Designing a nanobody against a glutamine amidotransferase domain

The target was a glutamine amidotransferase type-2 domain-containing protein from Thermotogae, possibly just one domain of it: MQKGMKQLCRIVALKADRDFCMEPYFDFFRTMSERGINSPHGDGYGYVLRNLFEETLYRSEQSVVDAPNNDCTVRSVLLHSRKATGDYRRNLMQVHPFAVSMHGKTYYFVHNGVISRLEAREGVTDSQVYFERIVSMMVGGKNEAFALQSVANDLALKHEYTSLNAIFTDLNRFWVLKLNSDNADTYHDFWYTEHDGILMVSSEEPKKYMSIKEKSRRLDNGELFVF

The starting binder was a nanobody (VHH): QVQLVESGGGLVQAGGSLRLACIASGRTDSILQMAWFRQAPGKEREFVAAISWIDDTTYYGESVKGRFTISRDNAKNTVYLQMNRLKPEDTAVYFCAARNSFTKNVDTEETYRFWGQGTQVTVSS

Modelled complex:
């Protein structure tokens, strides 16, 4: 008999119009995952990064706390760590980011939250179904913003959920949705920060974990934001 | 990254009409919402109208509802403001604005990242 399972996540997304070293931001991501709200998020992590020439997708079931620091030179990055309760046999297939290639591009997806009664098939999580529906709408001709907003709104109408917070991206643009069932939720969150020419969305305010002067903006519940 | 250029302003008699246009250029694929604001001399900038780039939903300030219509040309990255039955109190500099977020708080000028230089509309009595 399957025991209840809950997945908790930390997310960082970064983009600049120049090359930058990801090391401080990866360290921020690790520290937030280890010591942040509802920590530790040590049950797997993944990322995708891009410079001008190549993209690298990496996923691991290992703890991000034990990950070596990453000092790659990049232009854009999407990072995700998880904390799983219940059945830990759920594995690398369930570690974000999820990916699909379509229309000559590769798209990546991360989600933080639980969507009740959405899992229709063994081995396919609620987050994967959420992603698949976005992709299906885009195959049907809808653009990224419309697909993300429409699928999320439909899920919110038809299902109980904690959060539909998600980032959908081709690493050139990041479509970010904050949509929590509870307006007072302070865990399922996104903060936007512009620092040193780098555009950043993160689960927690970066100044808690790194030395920056710039003020962060907390996204509003129900906000779709693109960078 | 995104540049906005307004046109169509001018002098018109009360009861007349004008059509403003705003052409967006640059990295326009990040735009989720566009709006018009206006500022009369000595007054704070006022929200006029907005249109969602996602689903074409339109929003209007109370003082212009029923008289002004915002629309867009899907092919040209252009937003229009059709202003009918103009009154002297519509006299202002009209600004086109764009943002890379979509929320129901369409009138919050601080959330609009990109702004045009404005076009003058003067309505004579």
């Amino acid at each position: 008999m399957q025991k209840g399972m809950k997945q908790l996540c930390r997310i960082v997304a970064l983009k600049a119009d120049r090359d930058f070293c990801m090391e401080p931001y990866f360290d921020f991501f690790r520290t937030m995952s280890e010591r942040g709200i509802n920590s530790p998020h040590g049950d797997g992590y993944g990322y995708v990064l891009r410079n001008l020439f190549e993209e690298t997708l990496y996923r691991s079931e290992q703890s991000v706390v034990d990950a070596p620091n990453n000092d790659c030179t990049v232009r854009s990055v999407l990072l995700h760590s998880r904390k799983a309760t219940g059945d830990y046999r759920r594995n690398l297939m369930q570690v974000h980011p999820f990916a699909v290639s379509m229309h000559g591009k590769t798209y990546y997806f991360v989600h933080n939250g639980v969507i009740s009664r959405l899992e229709a098939r063994e081995g396919v999580t609620d987050s994967q179904v959420y992603f698949e529906r976005i992709v299906s709408m885009m195959v049907g001709g809808k653009n990224e913003a419309f697909a993300l907003q429409s699928v999320a709104n439909d899920l919110a109408l038809k299902h109980e959920y904690t959060s539909l917070n998600a980032i959908f991206t081709d690493l050139n643009r990041f479509w970010v949705l904050k949509l929590n069932s509870d307006n007072a939720d302070t865990y399922h969150d996104f903060w936007y920060t512009e620092h040193d020419g780098i555009l950043m969305v993160s689960s927690e305010e970066p100044k808690k974990y790194m030395s920056i002067k710039e003020k962060s903006r907390r996204l509003d519940n129900g906000e779709l934001f693109v960078f | 990254q995104v540049q906005l250029v307004e046109s169509g302003g001018g002098l018109v008699q009360a009861g007349g009409s004008l059509r403003l246009a705003c052409i967006a250029s640059g990295r326009t694929d990040s735009i989720l919402q566009m709006a018009w604001f206006r500022q009369a001399p000595g007054k704070e900038r006022e929200f006029v109208a907005a249109i969602s780039w996602i689903d074409d939903t339109t929003y209007y300030g109370e003082s212009v509802k029923g008289r002004f219509t915002i629309s867009r040309d899907n092919a040209k990255n252009t937003v229009y403001l059709q202003m009918n039955r103009l009154k002297p109190e519509d006299t202002a500099v009209y600004f086109c604005a764009a943002r890379n977020s979509f929320t129901k708080n369409v009138d919050t000028e601080e959330t609009y990242r990109f702004w045009g230089q404005g076009t003058q509309v003067t309505v004579s009595s």

Residues are numbered sequentially along each chain, not by an antibody scheme. Every structure and binding effect described here was computed rather than measured.

The site comprised a strand at the target's G222–V226, a helix bearing A145, F146 and Q149, and nearby loop residues including R173 and D220. Initially, the binder's CDR3 paired with the strand through backbone hydrogen bonds, and CDR2 met the helix. CDR1 touched both the strand and R173. Each trial mutated the best design so far, called the template.

1. The S30M variant was predicted to bind the target better. In CDR1, the binder's S30 had only grazed the target's R173 and V226, whereas M30 packed against R173. An arginine has a hydrocarbon stem beneath its charged tip, and the longer, flexible methionine probably made better use of that surface. S30M entered the template.

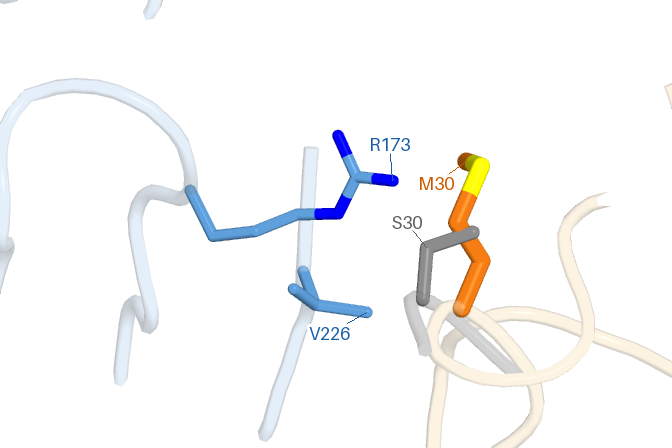
S30M beside the target's R173 and V226, with the old side chain gray, the new one orange and target residues blue. Only one of the repeated predictions is pictured each time, with dashes for its possible hydrogen bonds; the text counts only contacts that most of the models share.

2. R27K with I54V was a predicted improvement on the template. In CDR1, K27 stayed near the target's R173, preserving the like-charge pairing that R27 had made. In CDR2, the smaller V54 kept isoleucine's contacts with the target's A145, F146 and Q149 but no longer reached L224. These contacts did not explain the gain, and neither mutation could be credited alone. Both were carried forward.

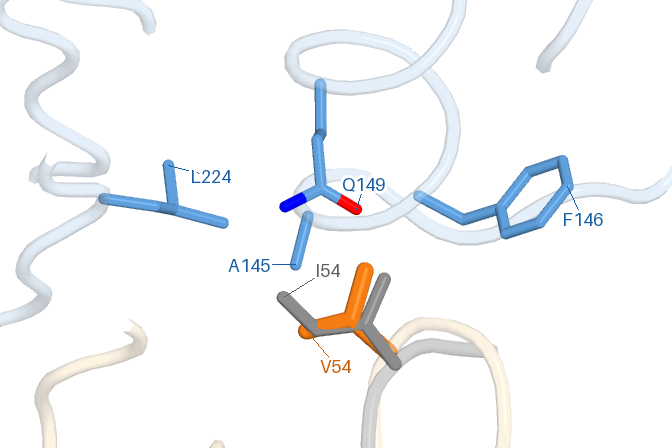
I54V with the target's A145, F146, Q149 and L224.

3. S101L with K104R greatly weakened predicted binding. Both positions lay in CDR3. Leucine at 101 rested on the target's E223 and F225, as serine had, and neither lysine nor arginine at 104 made a lasting contact. A bulky nonpolar group may have been a poor neighbour for the acidic E223, but the contacts showed no clear cause and the mutations were not separated. The template was unchanged.

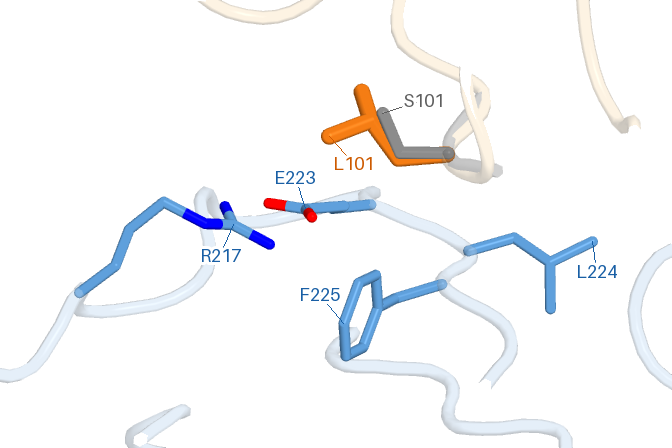
S101L with the target's R217, E223, L224 and F225.

4. The F102T variant was expected to bind better than the template. The binder's F102, in CDR3, had lain against the target's Q149 while bonding backbone to backbone with L224. Threonine gave up the Q149 contact, kept the backbone pairing and added a hydrogen bond to the L224 backbone. Elsewhere, the binder's D55 gained a hydrogen bond to Q149, D29 packed on R173, and S101 went from packing against E223 to hydrogen bonding with it. A small, hydroxyl-bearing residue that favors strands seemed to suit this spot, and removing the ring may have opened Q149 to D55. F102T was kept.

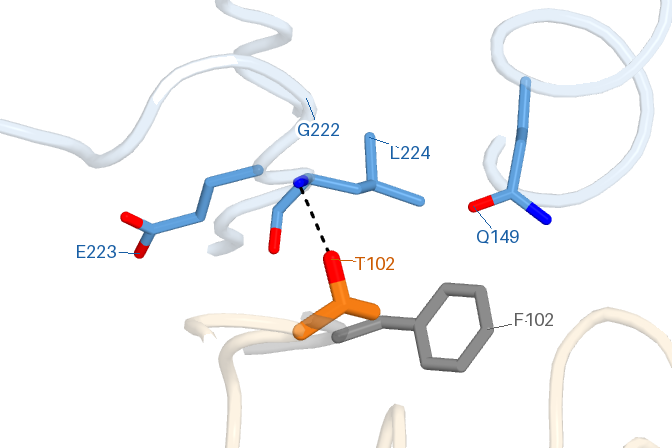
F102T with the target's Q149, G222, E223 and L224.

5. For V54L, the prediction was essentially no change from the template. Leucine still covered the target's A145 and F146 but not Q149. The binder also lost the D55 hydrogen bond to Q149, along with the packing of D29 on R173 and of L32 on F225. The helix apparently tolerated another aliphatic side chain, and these losses carried no evident net cost. V54 stayed.

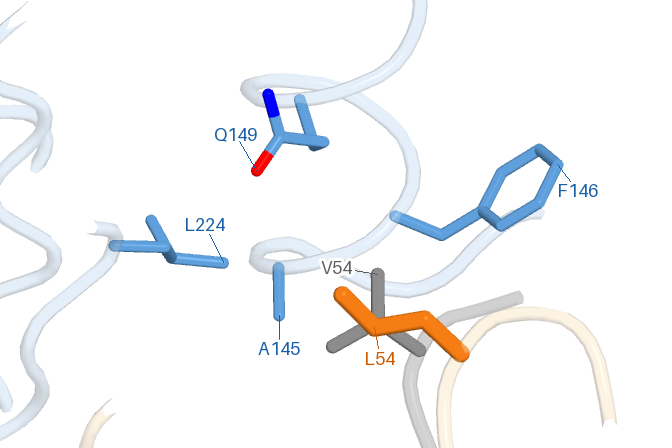
V54L with the target's A145, F146, Q149 and L224.

6. D29N sharply weakened modelled binding. The binder's D29, in CDR1, had both packed against the target's R173 and formed a salt bridge with it. Asparagine, similar in size but neutral, kept only the packing. The binder's N100 gained contact with V226, while V54 lost F146 and D55 lost its bond to Q149. Since the side chain's shape had hardly changed, the missing charge was the likeliest cause. D29 was retained.

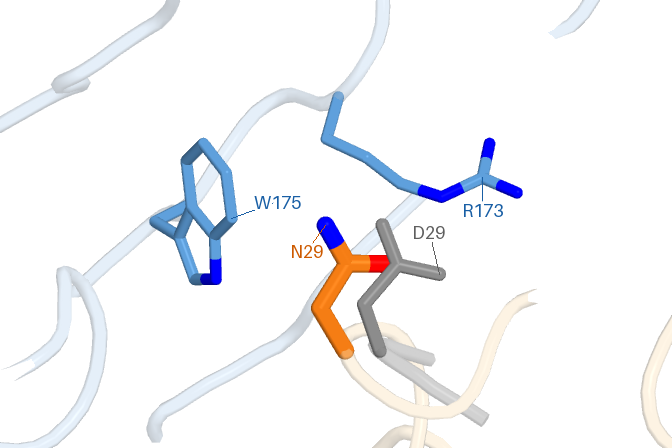
D29N with the target's R173 and W175.

7. The V54R variant was predicted to bind far worse. Arginine touched the target's F146 and Q149 but not A145. The binder's L32 came away from F225, and the hydrogen bonds from D55 to Q149 and from K104 to D220 disappeared. A long, charged side chain probably fitted badly on this largely nonpolar patch and disturbed the other loops. The mutation was discarded.

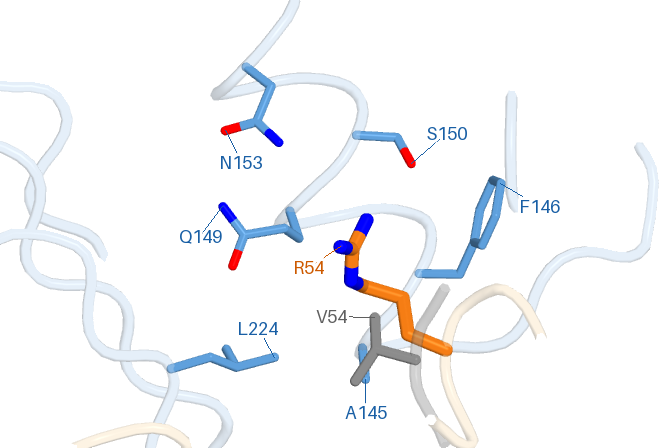
V54R with the target's A145, F146, Q149, S150, N153 and L224.

8. M30S with K104E was a computed regression from the template. The restored serine still contacted the target's R173. The binder's K104 by now packed on the target's D220 and made a backbone hydrogen bond with it; glutamate kept only the bond. D55 also lost its bond to Q149. Placing an acid beside D220 may have been unfavorable, but undoing the gain of trial 1 could equally have explained the decline. Neither mutation was kept.

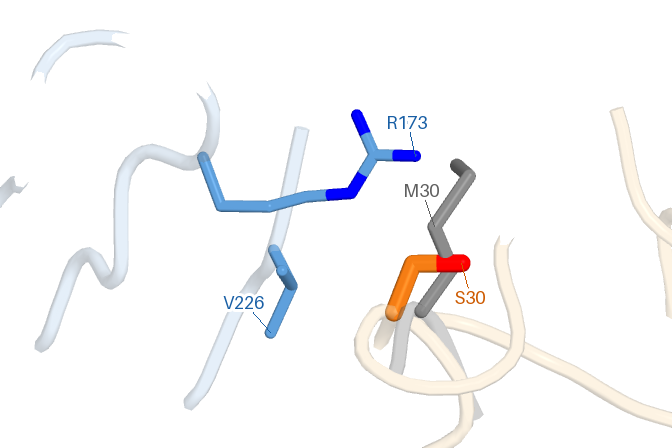
M30S with the target's R173 and V226.

9. D29P greatly reduced the expected strength of binding. The variant could not be placed reliably on the target, so its contacts were unknown. Proline could not replace the salt bridge to the target's R173, and its ring may also have distorted CDR1. The template stood.

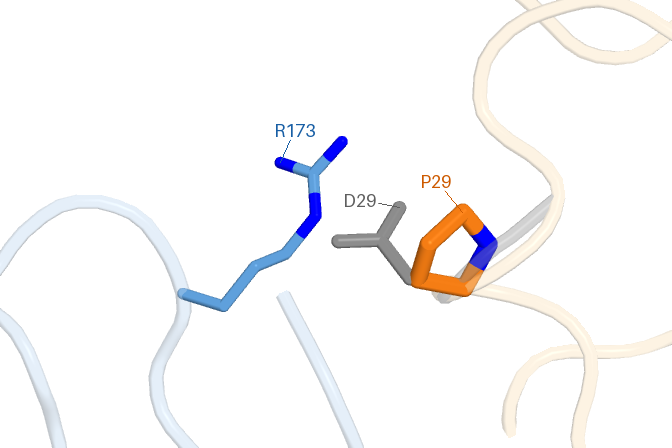
D29P near the target's R173, with the variant superimposed on the template's pose.

10. The variant carrying L32D and N100P was predicted to bind much worse, and its position on the target was uncertain. In the template, L32 of CDR1 sat on the target's L224, F225 and V226, while N100 of CDR3 hydrogen bonded to the V226 backbone. Aspartate would have put a charge on a hydrophobic surface, and proline lacks the backbone NH used in strand pairing. Either could have been responsible, and both were dropped.

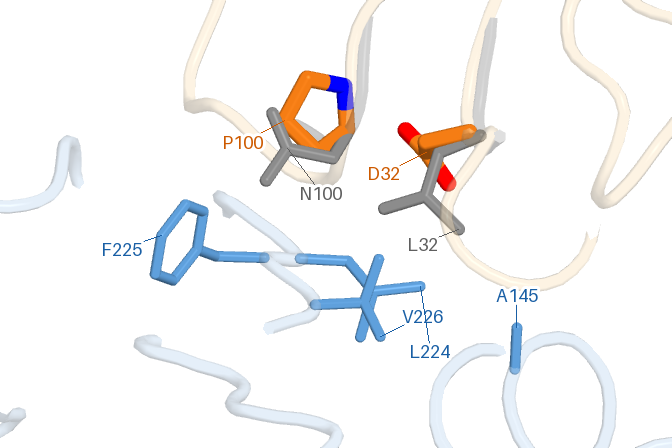
L32D and N100P near the target's A145, L224, F225 and V226, with the variant overlaid on the template's pose.

11. M30S with T102F marked a large predicted step back from the template. Both restored starting residues. S30 lost the packing on the target's R173 and merely brushed V226. F102 returned to Q149 and kept its backbone pairing with L224, but lacked threonine's additional bond. The binder's V54 and D55 lost Q149, and T103 lost a hydrogen bond to D220. A new backbone hydrogen bond between D29 and R173, and renewed packing of S101 on E223, evidently did not compensate. The result agreed with trials 1 and 4, and M30 and T102 remained.

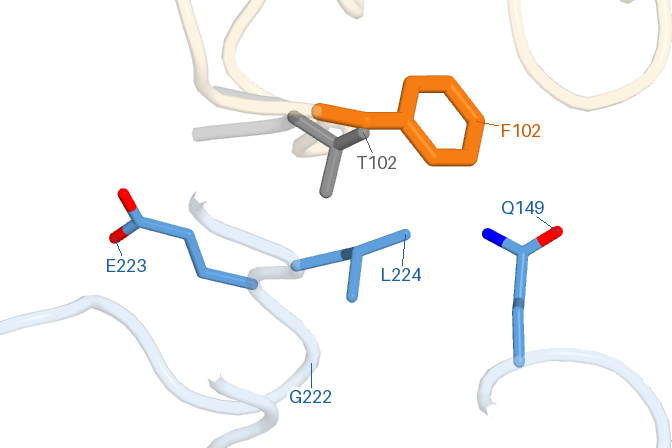
T102F with the target's Q149, G222, E223 and L224.

12. V54P weakened predicted binding. Proline touched the target's Q149 but left A145 and F146. The binder's D55 lost its bond to Q149, although N100 gained contact with V226. Being nonpolar was apparently not enough at position 54, where the side chain probably also had to reach across the helix surface. Valine was kept.

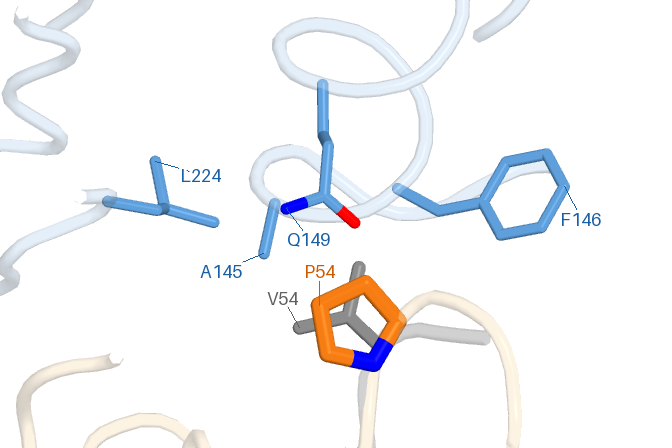
V54P with the target's A145, F146, Q149 and L224.

13. The V54K variant was expected to bind far worse. No dependable arrangement of the complex emerged to compare with valine's packing on the target's A145, F146 and Q149. Taken with V54R, this suggested that the patch disfavored long, positively charged side chains. The template was unchanged.

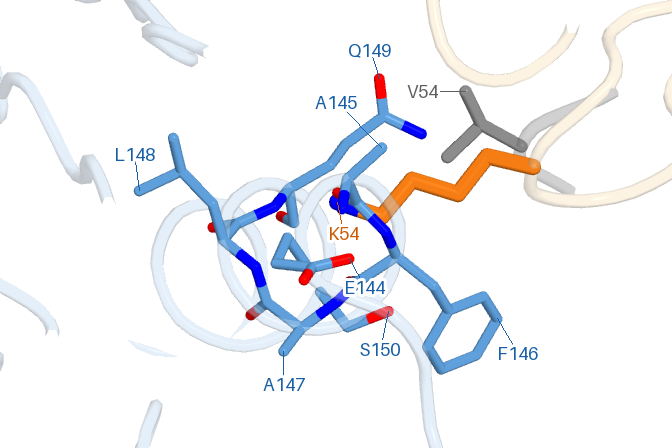
V54K near the target's helix residues A145, F146 and Q149, with the variant superimposed on the template's pose.

14. For D29L, the calculation gave a large regression from the template. Leucine packed on the target's R173 but could form no salt bridge. The binder's M30 lost its contact with R173, and D55 its bond to Q149. Asparagine, proline and leucine had all removed the negative charge and all fared much worse, pointing to the salt bridge as what mattered. D29 stayed.

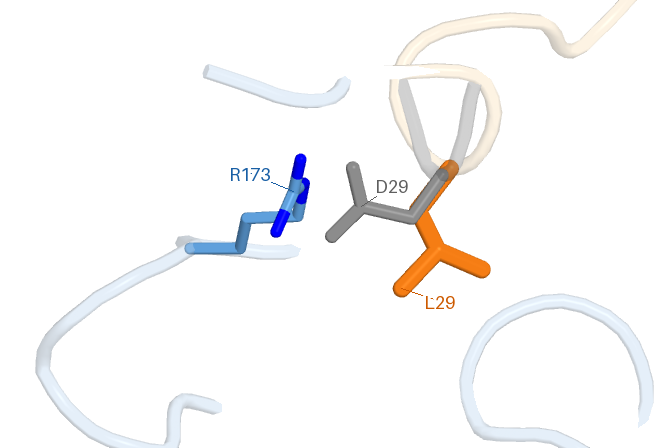
D29L with the target's R173.

The best design overall came from trial 4 and carried R27K, S30M, I54V and F102T: QVQLVESGGGLVQAGGSLRLACIASGKTDMILQMAWFRQAPGKEREFVAAISWVDDTTYYGESVKGRFTISRDNAKNTVYLQMNRLKPEDTAVYFCAARNSTTKNVDTEETYRFWGQGTQVTVSS

It was predicted to bind far better than the starting nanobody, with moderate confidence in the modelled interface.

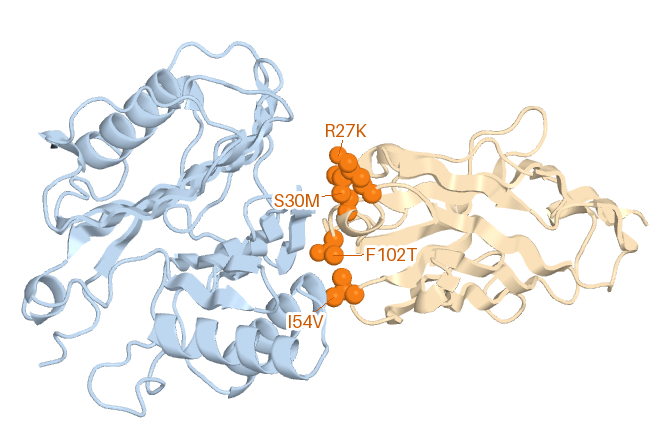
The final complex, with the target pale blue, the binder pale orange and the side chains at R27K, S30M, I54V and F102T as orange spheres.

Around the target's R173, the predictions favored a negative charge at binder position 29, where aspartate formed the salt bridge, and methionine over serine at 30 for packing. Against the helix at A145, F146 and Q149, they favored a modest aliphatic residue at 54, with valine and leucine about equal. Along the target's strand, they favored threonine over phenylalanine at 102, hydrogen bonded to the L224 backbone.

The best model also used the binder's hydrophobic L32 on L224–V226, N100 for backbone pairing with V226, the small polar S101 beside E223, and K104 beside D220. These positions were changed only in paired mutations, so their individual needs remained less certain. The clearest things to avoid, by these predictions, were losing the charge at 29 and placing arginine, lysine or proline at 54.